Substitutions in a nanobody directed at an Oceanithermus protein

The target was the gamma-glutamylcyclotransferase AIG2-like domain-containing protein from Oceanithermus.

Target sequence: MEVAGVFAYGSLLPGERYHAVARRAGLLRRTPARLEGHRLYALPAGYPAAVPGAGAVEGELFEFRDLEAALRVLDRFEAADGLYRRVVVRVKTPAGVRRAWAYLAEAAAVARRGGVPWPSGRWRGRRA

Starting nanobody sequence: QVQLVESGGGMVQPGGSLRLSCAASGFTFSKYNMSWVRRAPGKGPEWVSTIIVLFNIASYAESVEGRFTISRDNAKNTLYLQMNSLKPEDTALYYCAKDRHPGGPADIDYWGQGTQVTVSS

Structure prediction before any mutation:
Amino acid sequence: MEVAGVFAYGSLLPGERYHAVARRAGLLRRTPARLEGHRLYALPAGYPAAVPGAGAVEGELFEFRDLEAALRVLDRFEAADGLYRRVVVRVKTPAGVRRAWAYLAEAAAVARRGGVPWPSGRWRGRRA
Amino acid sequence: QVQLVESGGGMVQPGGSLRLSCAASGFTFSKYNMSWVRRAPGKGPEWVSTIIVLFNIASYAESVEGRFTISRDNAKNTLYLQMNSLKPEDTALYYCAKDRHPGGPADIDYWGQGTQVTVSS
């Protein structure tokens, strides 16, 4: 199963502060997607982090004209404070399960940053 | 010492235009993502727009996309917001904001005092 794109769940989503970075990276298509086995946290810094754990995270699968070129753009963007690692995950979409890259954090790093559980798992529309 | 001084607010009729300015000092302006945030009466802060240093691109809230344009002049250490087709819902105190770290997804760590925009018939 090839990697289809990037699972976005935070500031890259439409309407969020950094969605234009995804467009700059050559965003071609967006599909609703769900990442199971992960929990979402809100950082005091005003953006989210997903970590492995019981739960689910809602987001979108972003497909790009050129995935490798897009990852170079996104890696440069996400590198700023070292919180996230890029890993391959499985996400559920209406068309089935797809493999995707995701920028995830570790629970210890989120705790050190003062992260607070975000139980809905849904960053877009951030009213619980 | 970081300073952000907003100006250019005022009263305007629906459909009108305003251009906000933010004079920045006390940091290397060109290295930081900069944002406009607004606070309507009785509401919490609402993100409006961000200009992103990496790739020199702009991002907008859905409610203002197509009507507002963020820009910056690094030689003058000034951030701008051109607001066209203004609506009563745009009435708010508008703040210029600086991200905590240069580049990347960083949180806002400093806000100006704001400039008032009032859109009414």
């Amino acid at each position: 199963m090839e990697v289809a794109g990037v699972f976005a769940y935070g500031s890259l989503l439409p309407g969020e502060r950094y969605h234009a970075v995804a467009r700059r990276a050559g965003l071609l298509r967006r599909t609703p997607a769900r990442l199971e086995g992960h929990r979402l946290y809100a950082l005091p810094a005003g953006y989210p982090a997903a970590v492995p754990g019981a739960g689910a995270v809602e987001g979108e699968l972003f497909e790009f004209r050129d995935l490798e070129a897009a990852l170079r753009v996104l890696d440069r963007f996400e590198a700023a404070d070292g919180l996230y690692r890029r890993v391959v995950v499985r996400v559920k979409t209406p068309a089935g399960v797809r493999r995707a890259w995701a920028y995830l954090a570790e629970a210890a790093a989120v705790a050190r940053r003062g992260g607070v559980p975000w139980p809905s798992g849904r960053w877009r529309g951030r009213r619980a | 010492q970081v300073q952000l001084v907003e100006s250019g607010g005022g009263m305007v009729q629906p459909g009108g235009s305003l251009r906000l300015s933010c004079a920045a000092s006390g940091f290397t302006f060109s290295k930081y993502n900069m944002s406009w945030v607004r606070r309507a009466p009785g509401k919490g802060p609402e993100w409006v727009s961000t200009i992103i240093v990496l790739f020199n691109i702009a991002s907008y809230a859905e409610s203002v996309e197509g009507r507002f344009t963020i820009s910056r002049d690094n030689a003058k250490n000034t951030l701008y917001l051109q607001m066209n087709s203004l609506k009563p819902e745009d009435t708010a105190l508008y703040y210029c904001a600086k991200d905590r770290h240069p580049g990347g997804p960083a949180d806002i760590d400093y806000w100006g005092q704001g400039t008032q925009v009032t859109v009414s018939s």

All structures were predicted, and every statement about binding rests on a computed assessment of their interfaces, not on measurement.

The first round made the substitution A106G in CDR3 of the binder, where Ala106 had formed a backbone hydrogen bond to target Arg17. Next to the starting design, the variant was predicted to bind better, and it became the current lead. Gly106 kept the same hydrogen bond, so the contacts did not explain the gain, although a more flexible backbone may have let this version of the loop settle more easily.

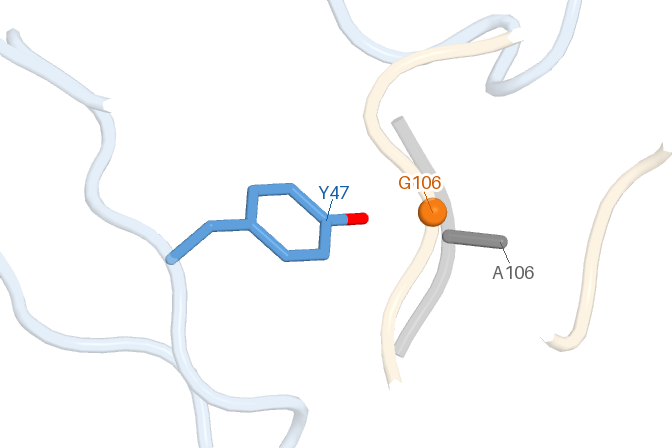
A106G near target Tyr47, with the old side chain in gray, the new one in orange and target residues in blue. The close-ups each come from a single predicted structure, whose polar contacts are dashed; the text follows the consensus of the predictions, so the two can differ.

The second round introduced G104F at a CDR3 glycine that had only grazed target Tyr18, Phe77 and Ala80. With this substitution in the binder, predicted affinity fell, and the lead was kept. Phe104 lay against target Ala80 and Asp81, and binder Pro105 gained contact with target Tyr18. A nonpolar ring beside a carboxylate may have displaced water without offering a hydrogen bond in return.

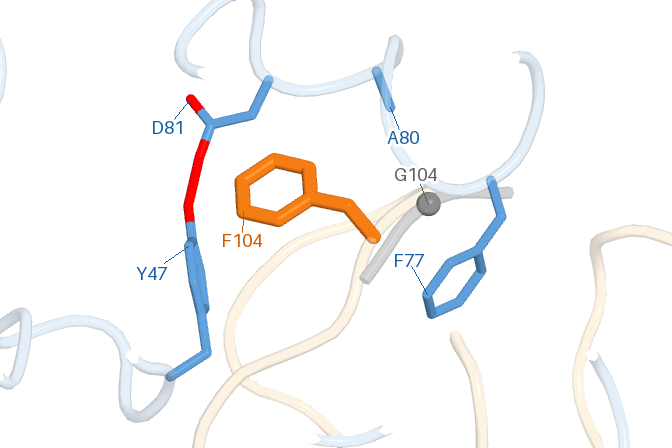
G104F with target Tyr47, Phe77, Ala80 and Asp81.

In CDR1, S35T added a methyl group to a serine in marginal contact with target Arg17. It was expected to leave affinity essentially intact and was not carried forward. Thr35 formed a hydrogen bond to that arginine, and binder His101 formed one to the backbone of target Ala80. The small polar replacement seemed to fit, but its new bonds brought no clear benefit.

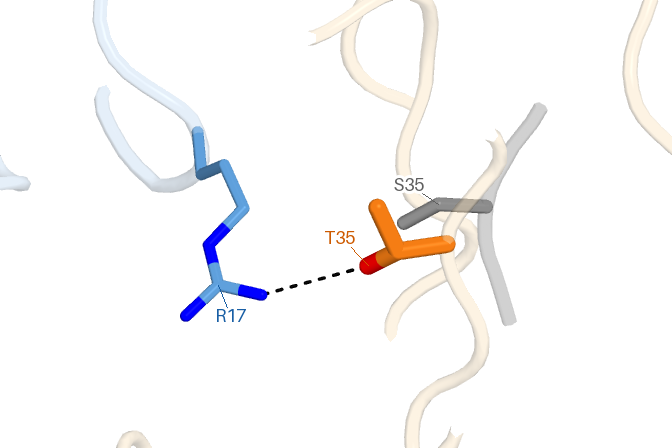
S35T beside target Arg17.

The fourth round placed G104P at the glycine lying loosely by target Tyr18, Phe77 and Ala80. The variant was modelled as a weaker binder than the current lead and was set aside. The binder shifted on the target, and Pro104 came to rest against target Gly46. Proline restricts the backbone and lacks an amide hydrogen, so it may have forced a less suitable loop shape.

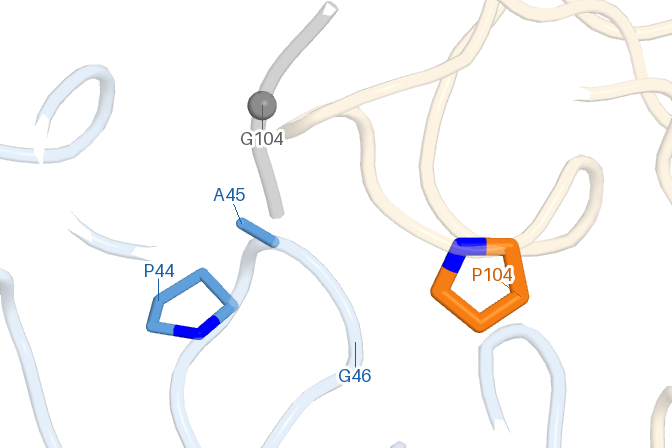
G104P with target Pro44, Ala45 and Gly46, the old binder laid onto the new pose.

The fifth round combined F55H, S59N and P102L. In CDR2, Phe55 had rested against target Arg24 and Val73, and Ser59 had hydrogen-bonded to the backbone of target Arg17; in CDR3, Pro102 had just reached target Ala80. The computed outcome for engagement of the target was a large loss, and none was retained. No reliable binding arrangement emerged. Poorer hydrophobic packing at position 55 or a disturbed hydrogen bond at 59 was plausible, but the effects could not be separated.

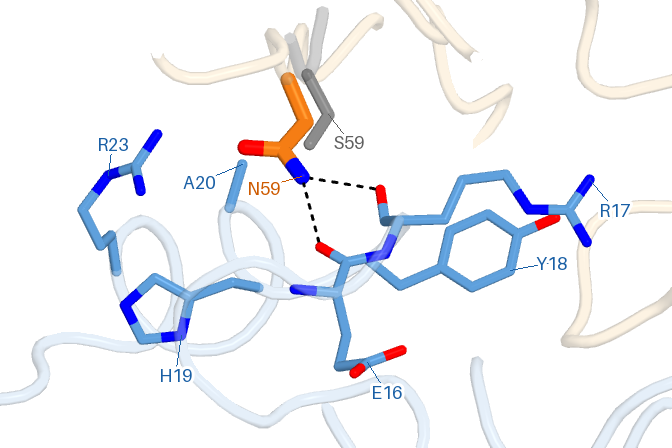
S59N with target Glu16, Arg17, Tyr18, His19, Ala20 and Arg23.

Next, D99Y replaced the CDR3 aspartate that had formed a salt bridge with target Arg17 and a hydrogen bond to target Tyr18. In the prediction it seemed to hurt binding, and the lead stood. The variant could not be placed on the target with confidence, leaving its contacts unknown. An aromatic ring may have been too bulky for the space beside those target side chains.

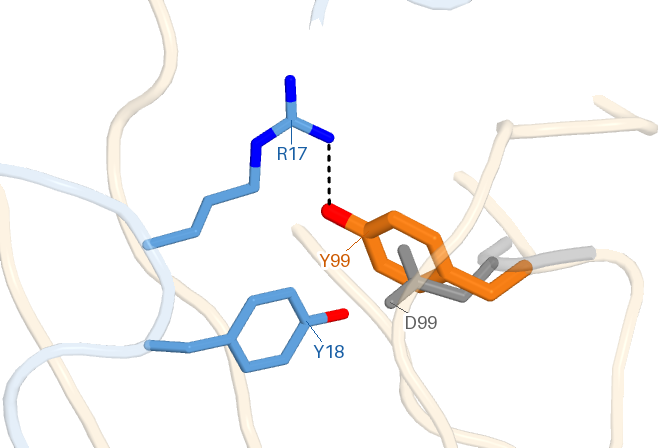
D99Y with target Arg17 and Tyr18.

The seventh round tested T50E in CDR2, where Thr50 had lain against target Tyr18. Compared with the current lead, the variant was predicted to bind far worse and was dropped. The model gave no dependable complex. One possible reading was that a longer, charged side chain could not be accommodated next to the tyrosine ring.

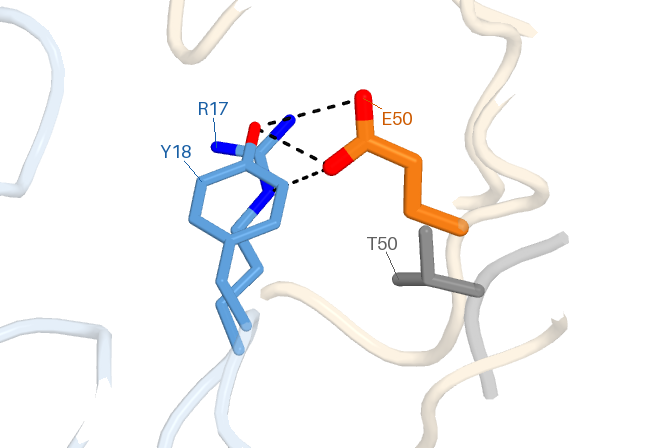
T50E with target Arg17 and Tyr18.

S35R then altered the CDR1 serine at the fringe of target Arg17. Once arginine was put into the binder here, computed affinity fell, so Ser35 stayed. Arg35 pressed against target Arg17 and hydrogen-bonded to the backbone of target Ala128. In the binder framework, Val37 gained contact with that alanine and Trp47 made a backbone hydrogen bond with target Arg127, while binder Asp99 lost its salt bridge. Crowding a positive charge against target Arg17 probably outweighed the added contacts.

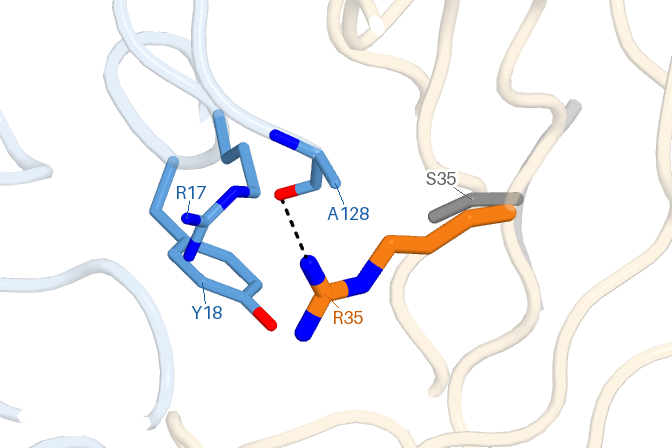
S35R with target Arg17, Tyr18 and Ala128.

The ninth round made H101R in CDR3, where His101 had sat against target Ala80 and Asp81. The substitution was expected to leave affinity about where it was, and it was not adopted. Arg101 formed a salt bridge with target Asp81 but also approached target Arg113, so attraction and repulsion may have cancelled. Elsewhere, binder Asp107 gained a backbone hydrogen bond with target Ala45, and binder Thr50 parted from target Tyr18.

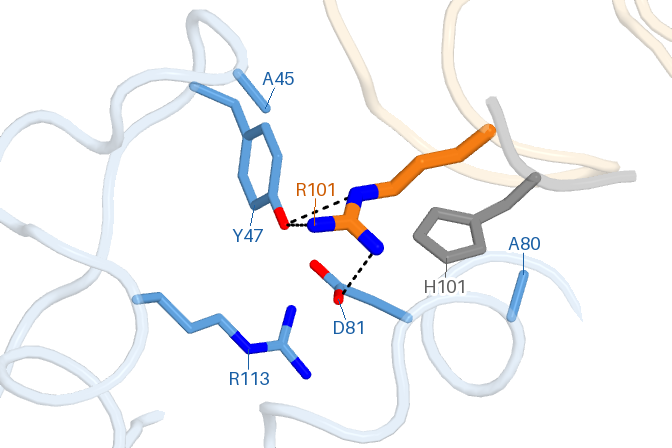
H101R with target Ala45, Tyr47, Ala80, Asp81 and Arg113.

S59F exchanged the CDR2 serine that had hydrogen-bonded to the backbone of target Arg17. This variant was predicted to be a much weaker binder than the current lead and was discarded. Its position on the target was uncertain. Phenylalanine has no hydroxyl and is far larger than serine, which probably made it unsuited to so close an approach to the target backbone.

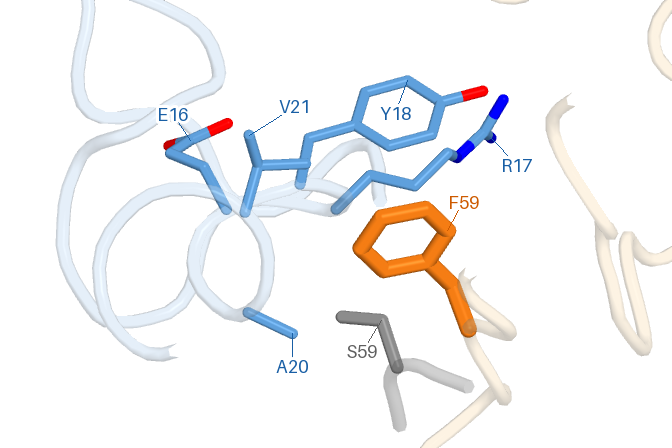
S59F with target Glu16, Arg17, Tyr18, Ala20 and Val21.

The eleventh round tried G104I at the glycine that had brushed target Tyr18, Phe77 and Ala80. The modelled result for binding was a loss, and the lead was unchanged. Ile104 leaned on target Ala80, while target Tyr18 gained contact with binder Pro105 and lost it with binder Thr50. As with phenylalanine, nonpolar bulk seemed a poor match for this partly polar patch.

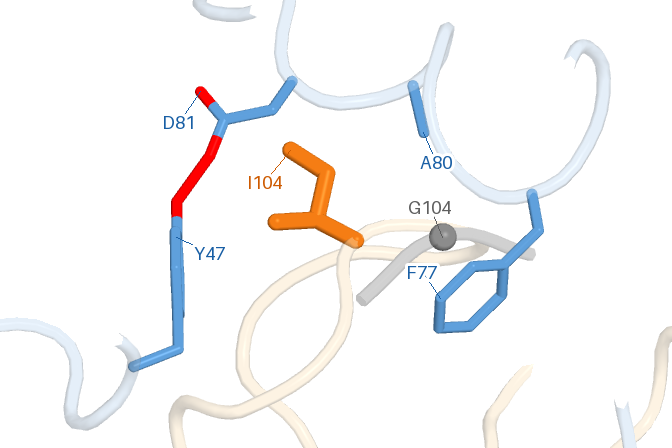
G104I with target Tyr47, Phe77, Ala80 and Asp81.

N33F, G104F and P105M were then made together. Asn33 in CDR1 had hydrogen-bonded to target Tyr18, binder Gly104 had made only glancing contacts, and binder Pro105 had lain against target Phe77 and Glu78. The combination appeared to hurt predicted binding severely and was rejected. No trustworthy complex was obtained. G104F had been unfavorable alone, and losing a polar partner for the tyrosine or the rigidity of the proline may have added to the cost.

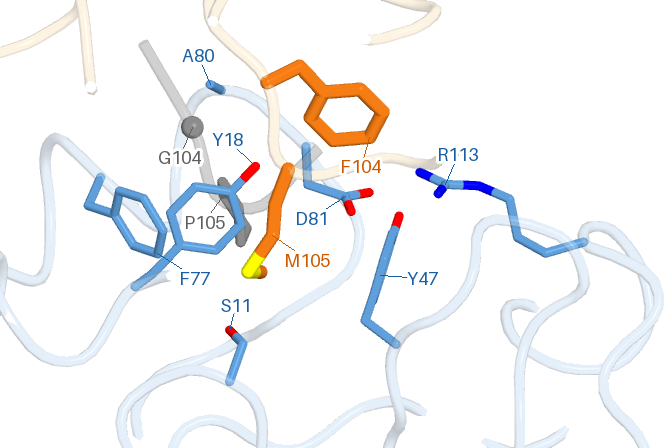
P105M and G104F amid target residues including Tyr18, Tyr47, Phe77 and Asp81.

The thirteenth round made D99W, again replacing the aspartate bonded to target Arg17 and Tyr18. Set beside the current lead, the variant was predicted to bind far worse and went no further. It could not be positioned reliably. That tryptophan fared worse than tyrosine was consistent with a limit on side-chain size, and neither result showed that the charge itself was required.

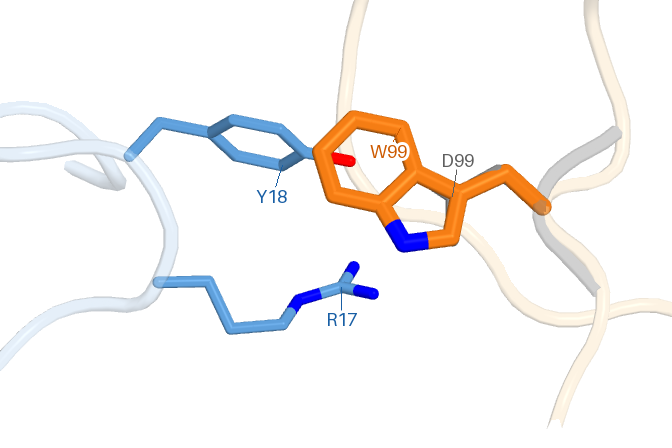
D99W with target Arg17 and Tyr18, the variant laid onto the earlier design's pose.

N33D turned the CDR1 amide that had hydrogen-bonded to target Tyr18 into a carboxylate. With it in place, predicted affinity rose, and the variant, carrying A106G and N33D, became the current lead. Asp33 kept the hydrogen bond and also packed against the tyrosine. Binder Phe55 gained contact with target Arg76, and binder Glu65 formed a salt bridge with target Arg23, while binder Thr50 and Asp107 lost touch with target Tyr18 and Ala45, respectively. A stronger hydrogen-bond acceptor of nearly the same size probably suited the tyrosine hydroxyl.

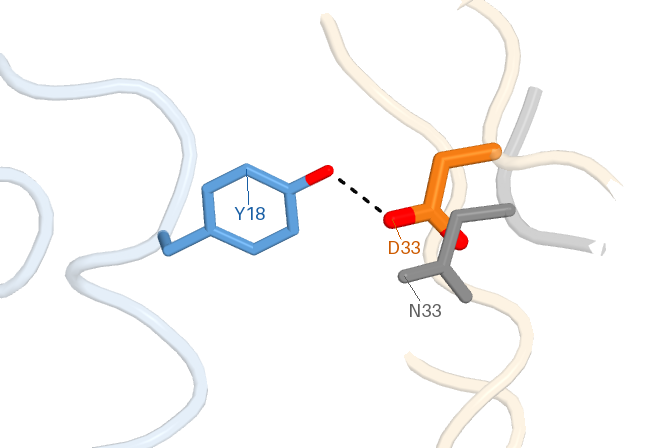
N33D beside target Tyr18.

The fifteenth round introduced G104Q, at a glycine that now only skimmed target Tyr18 and Ala80. Affinity was expected to remain much the same, and the lead was kept. Gln104 hydrogen-bonded through its backbone to target Tyr18, and binder Pro105 gained contacts with target Ser11 and Tyr47. A flexible polar side chain seemed better tolerated than the nonpolar ones, although those had been tested on an earlier lead.

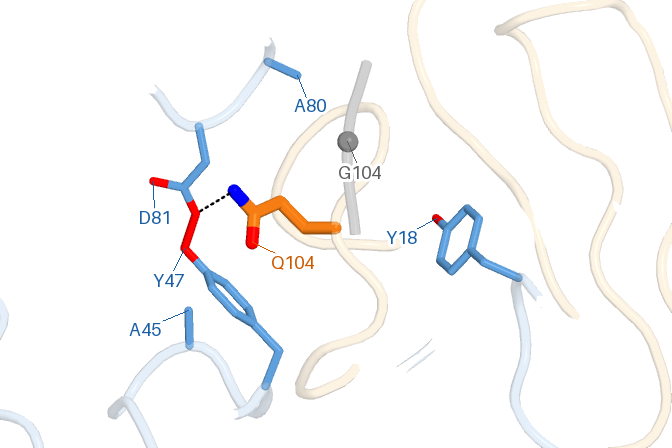
G104Q with target Tyr18, Ala45, Tyr47, Ala80 and Asp81.

The sixteenth round combined D33N, A58P and G104P. Binder Asp33 had bonded to and packed against target Tyr18, Ala58 in CDR2 had scarcely met target Ala20, and binder Gly104 had lain lightly by target Tyr18 and Ala80. The variant was computed to be a far weaker binder than the current lead and was not kept. Asn33 and Pro58 retained their predecessors' contacts, Pro104 grazed target Phe77 and Ala80, and binder Trp47 lost contact with target Glu16. These modest changes did not explain so large a drop. Backbone strain from the prolines may have compounded the reversal of N33D.

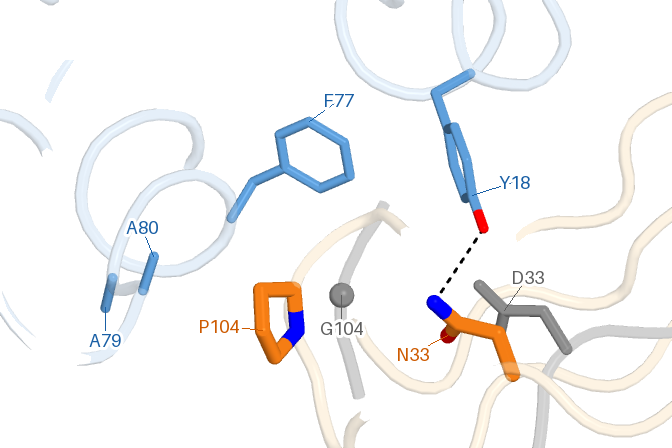
G104P and D33N with target Tyr18, Phe77, Ala79 and Ala80.

I57Y replaced a CDR2 isoleucine that had nestled against Ala20, Val21 and Arg24 on a target helix. The predicted effect on engagement was a large loss, and Ile57 remained. The model found no convincing placement for the variant. The helix surface probably fitted a compact aliphatic group and lacked room for a long ring with a polar tip.

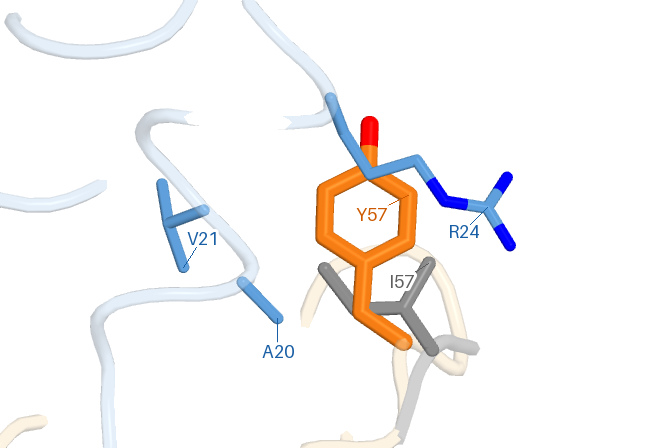
I57Y with target Ala20, Val21 and Arg24.

The eighteenth round brought together D99I, G104Q and G106A in CDR3. Asp99 had held its salt bridge to target Arg17 and hydrogen bond to target Tyr18, Gly104 had grazed target Tyr18 and Ala80, and Gly106 had bonded through its backbone to target Arg17. The set seemed to help predicted binding greatly, and the variant became the current lead. Ile99 made only slight contact with target Arg17 and Tyr18. Gln104 hydrogen-bonded to target Tyr47 and lay against target Asp81, while Ala106 kept the backbone bond and met target Ala45. Binder Val37 and Trp47 gained contact with target Ala128, and binder Pro105 with target Ser11.

No single substitution could be credited. D99I was never tested alone, G104Q alone had been neutral, and G106A undid an earlier gain, so their effects may have depended on one another. The salt bridge at position 99 was evidently dispensable in this setting.

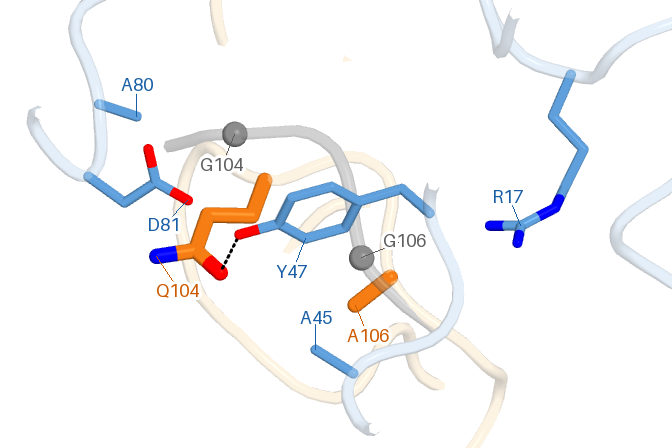
G104Q and G106A with target Arg17, Ala45, Tyr47, Ala80 and Asp81.

This variant was the best overall, with a confidently modelled interface and far better predicted binding than the starting design. It carried N33D, D99I and G104Q, position 106 having returned to alanine.

Final nanobody sequence: QVQLVESGGGMVQPGGSLRLSCAASGFTFSKYDMSWVRRAPGKGPEWVSTIIVLFNIASYAESVEGRFTISRDNAKNTLYLQMNSLKPEDTALYYCAKIRHPGQPADIDYWGQGTQVTVSS

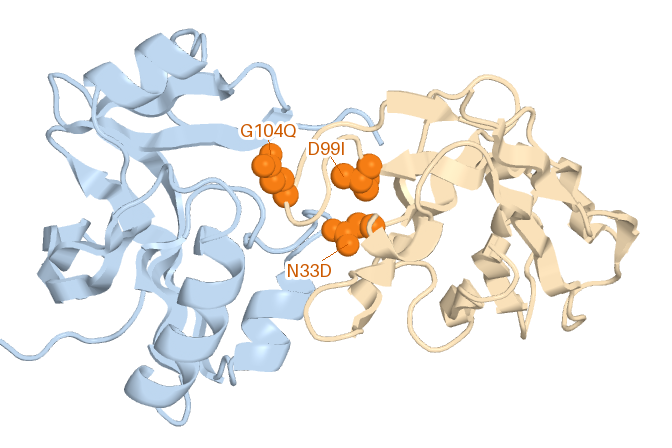
The whole final complex, with the target in pale blue, the binder in pale orange and side chains that differ from the start as orange spheres.

Taken together, the predictions favored a binder that surrounded target Arg17 and Tyr18 with modestly sized side chains: aspartate at 33 for the tyrosine hydroxyl, serine at 59 for the arginine backbone, serine or threonine at 35 and threonine at 50. Against the target helices, the best design kept hydrophobic Leu54, Phe55 and Ile57, with binder Glu65 paired to target Arg23. In CDR3, the favored combination was aliphatic Ile99, polar Gln104 reaching target Tyr47, Pro105 among the target's aromatic rings, and a small residue at 106 whose backbone bonded to target Arg17. Framework Val37, Pro45 and Trp47 of the binder completed the interface around target Ala128. Several of these positions were never varied alone, so their residues were not shown to be optimal.

The predictions disfavored aromatic replacements at binder positions 57, 59 and 99, glutamate at 50, arginine at 35 beside target Arg17, and phenylalanine, isoleucine or proline at 104. Added contacts alone were a poor guide to predicted affinity, which appeared to depend more on matching the size, polarity and charge of each side chain to its surroundings.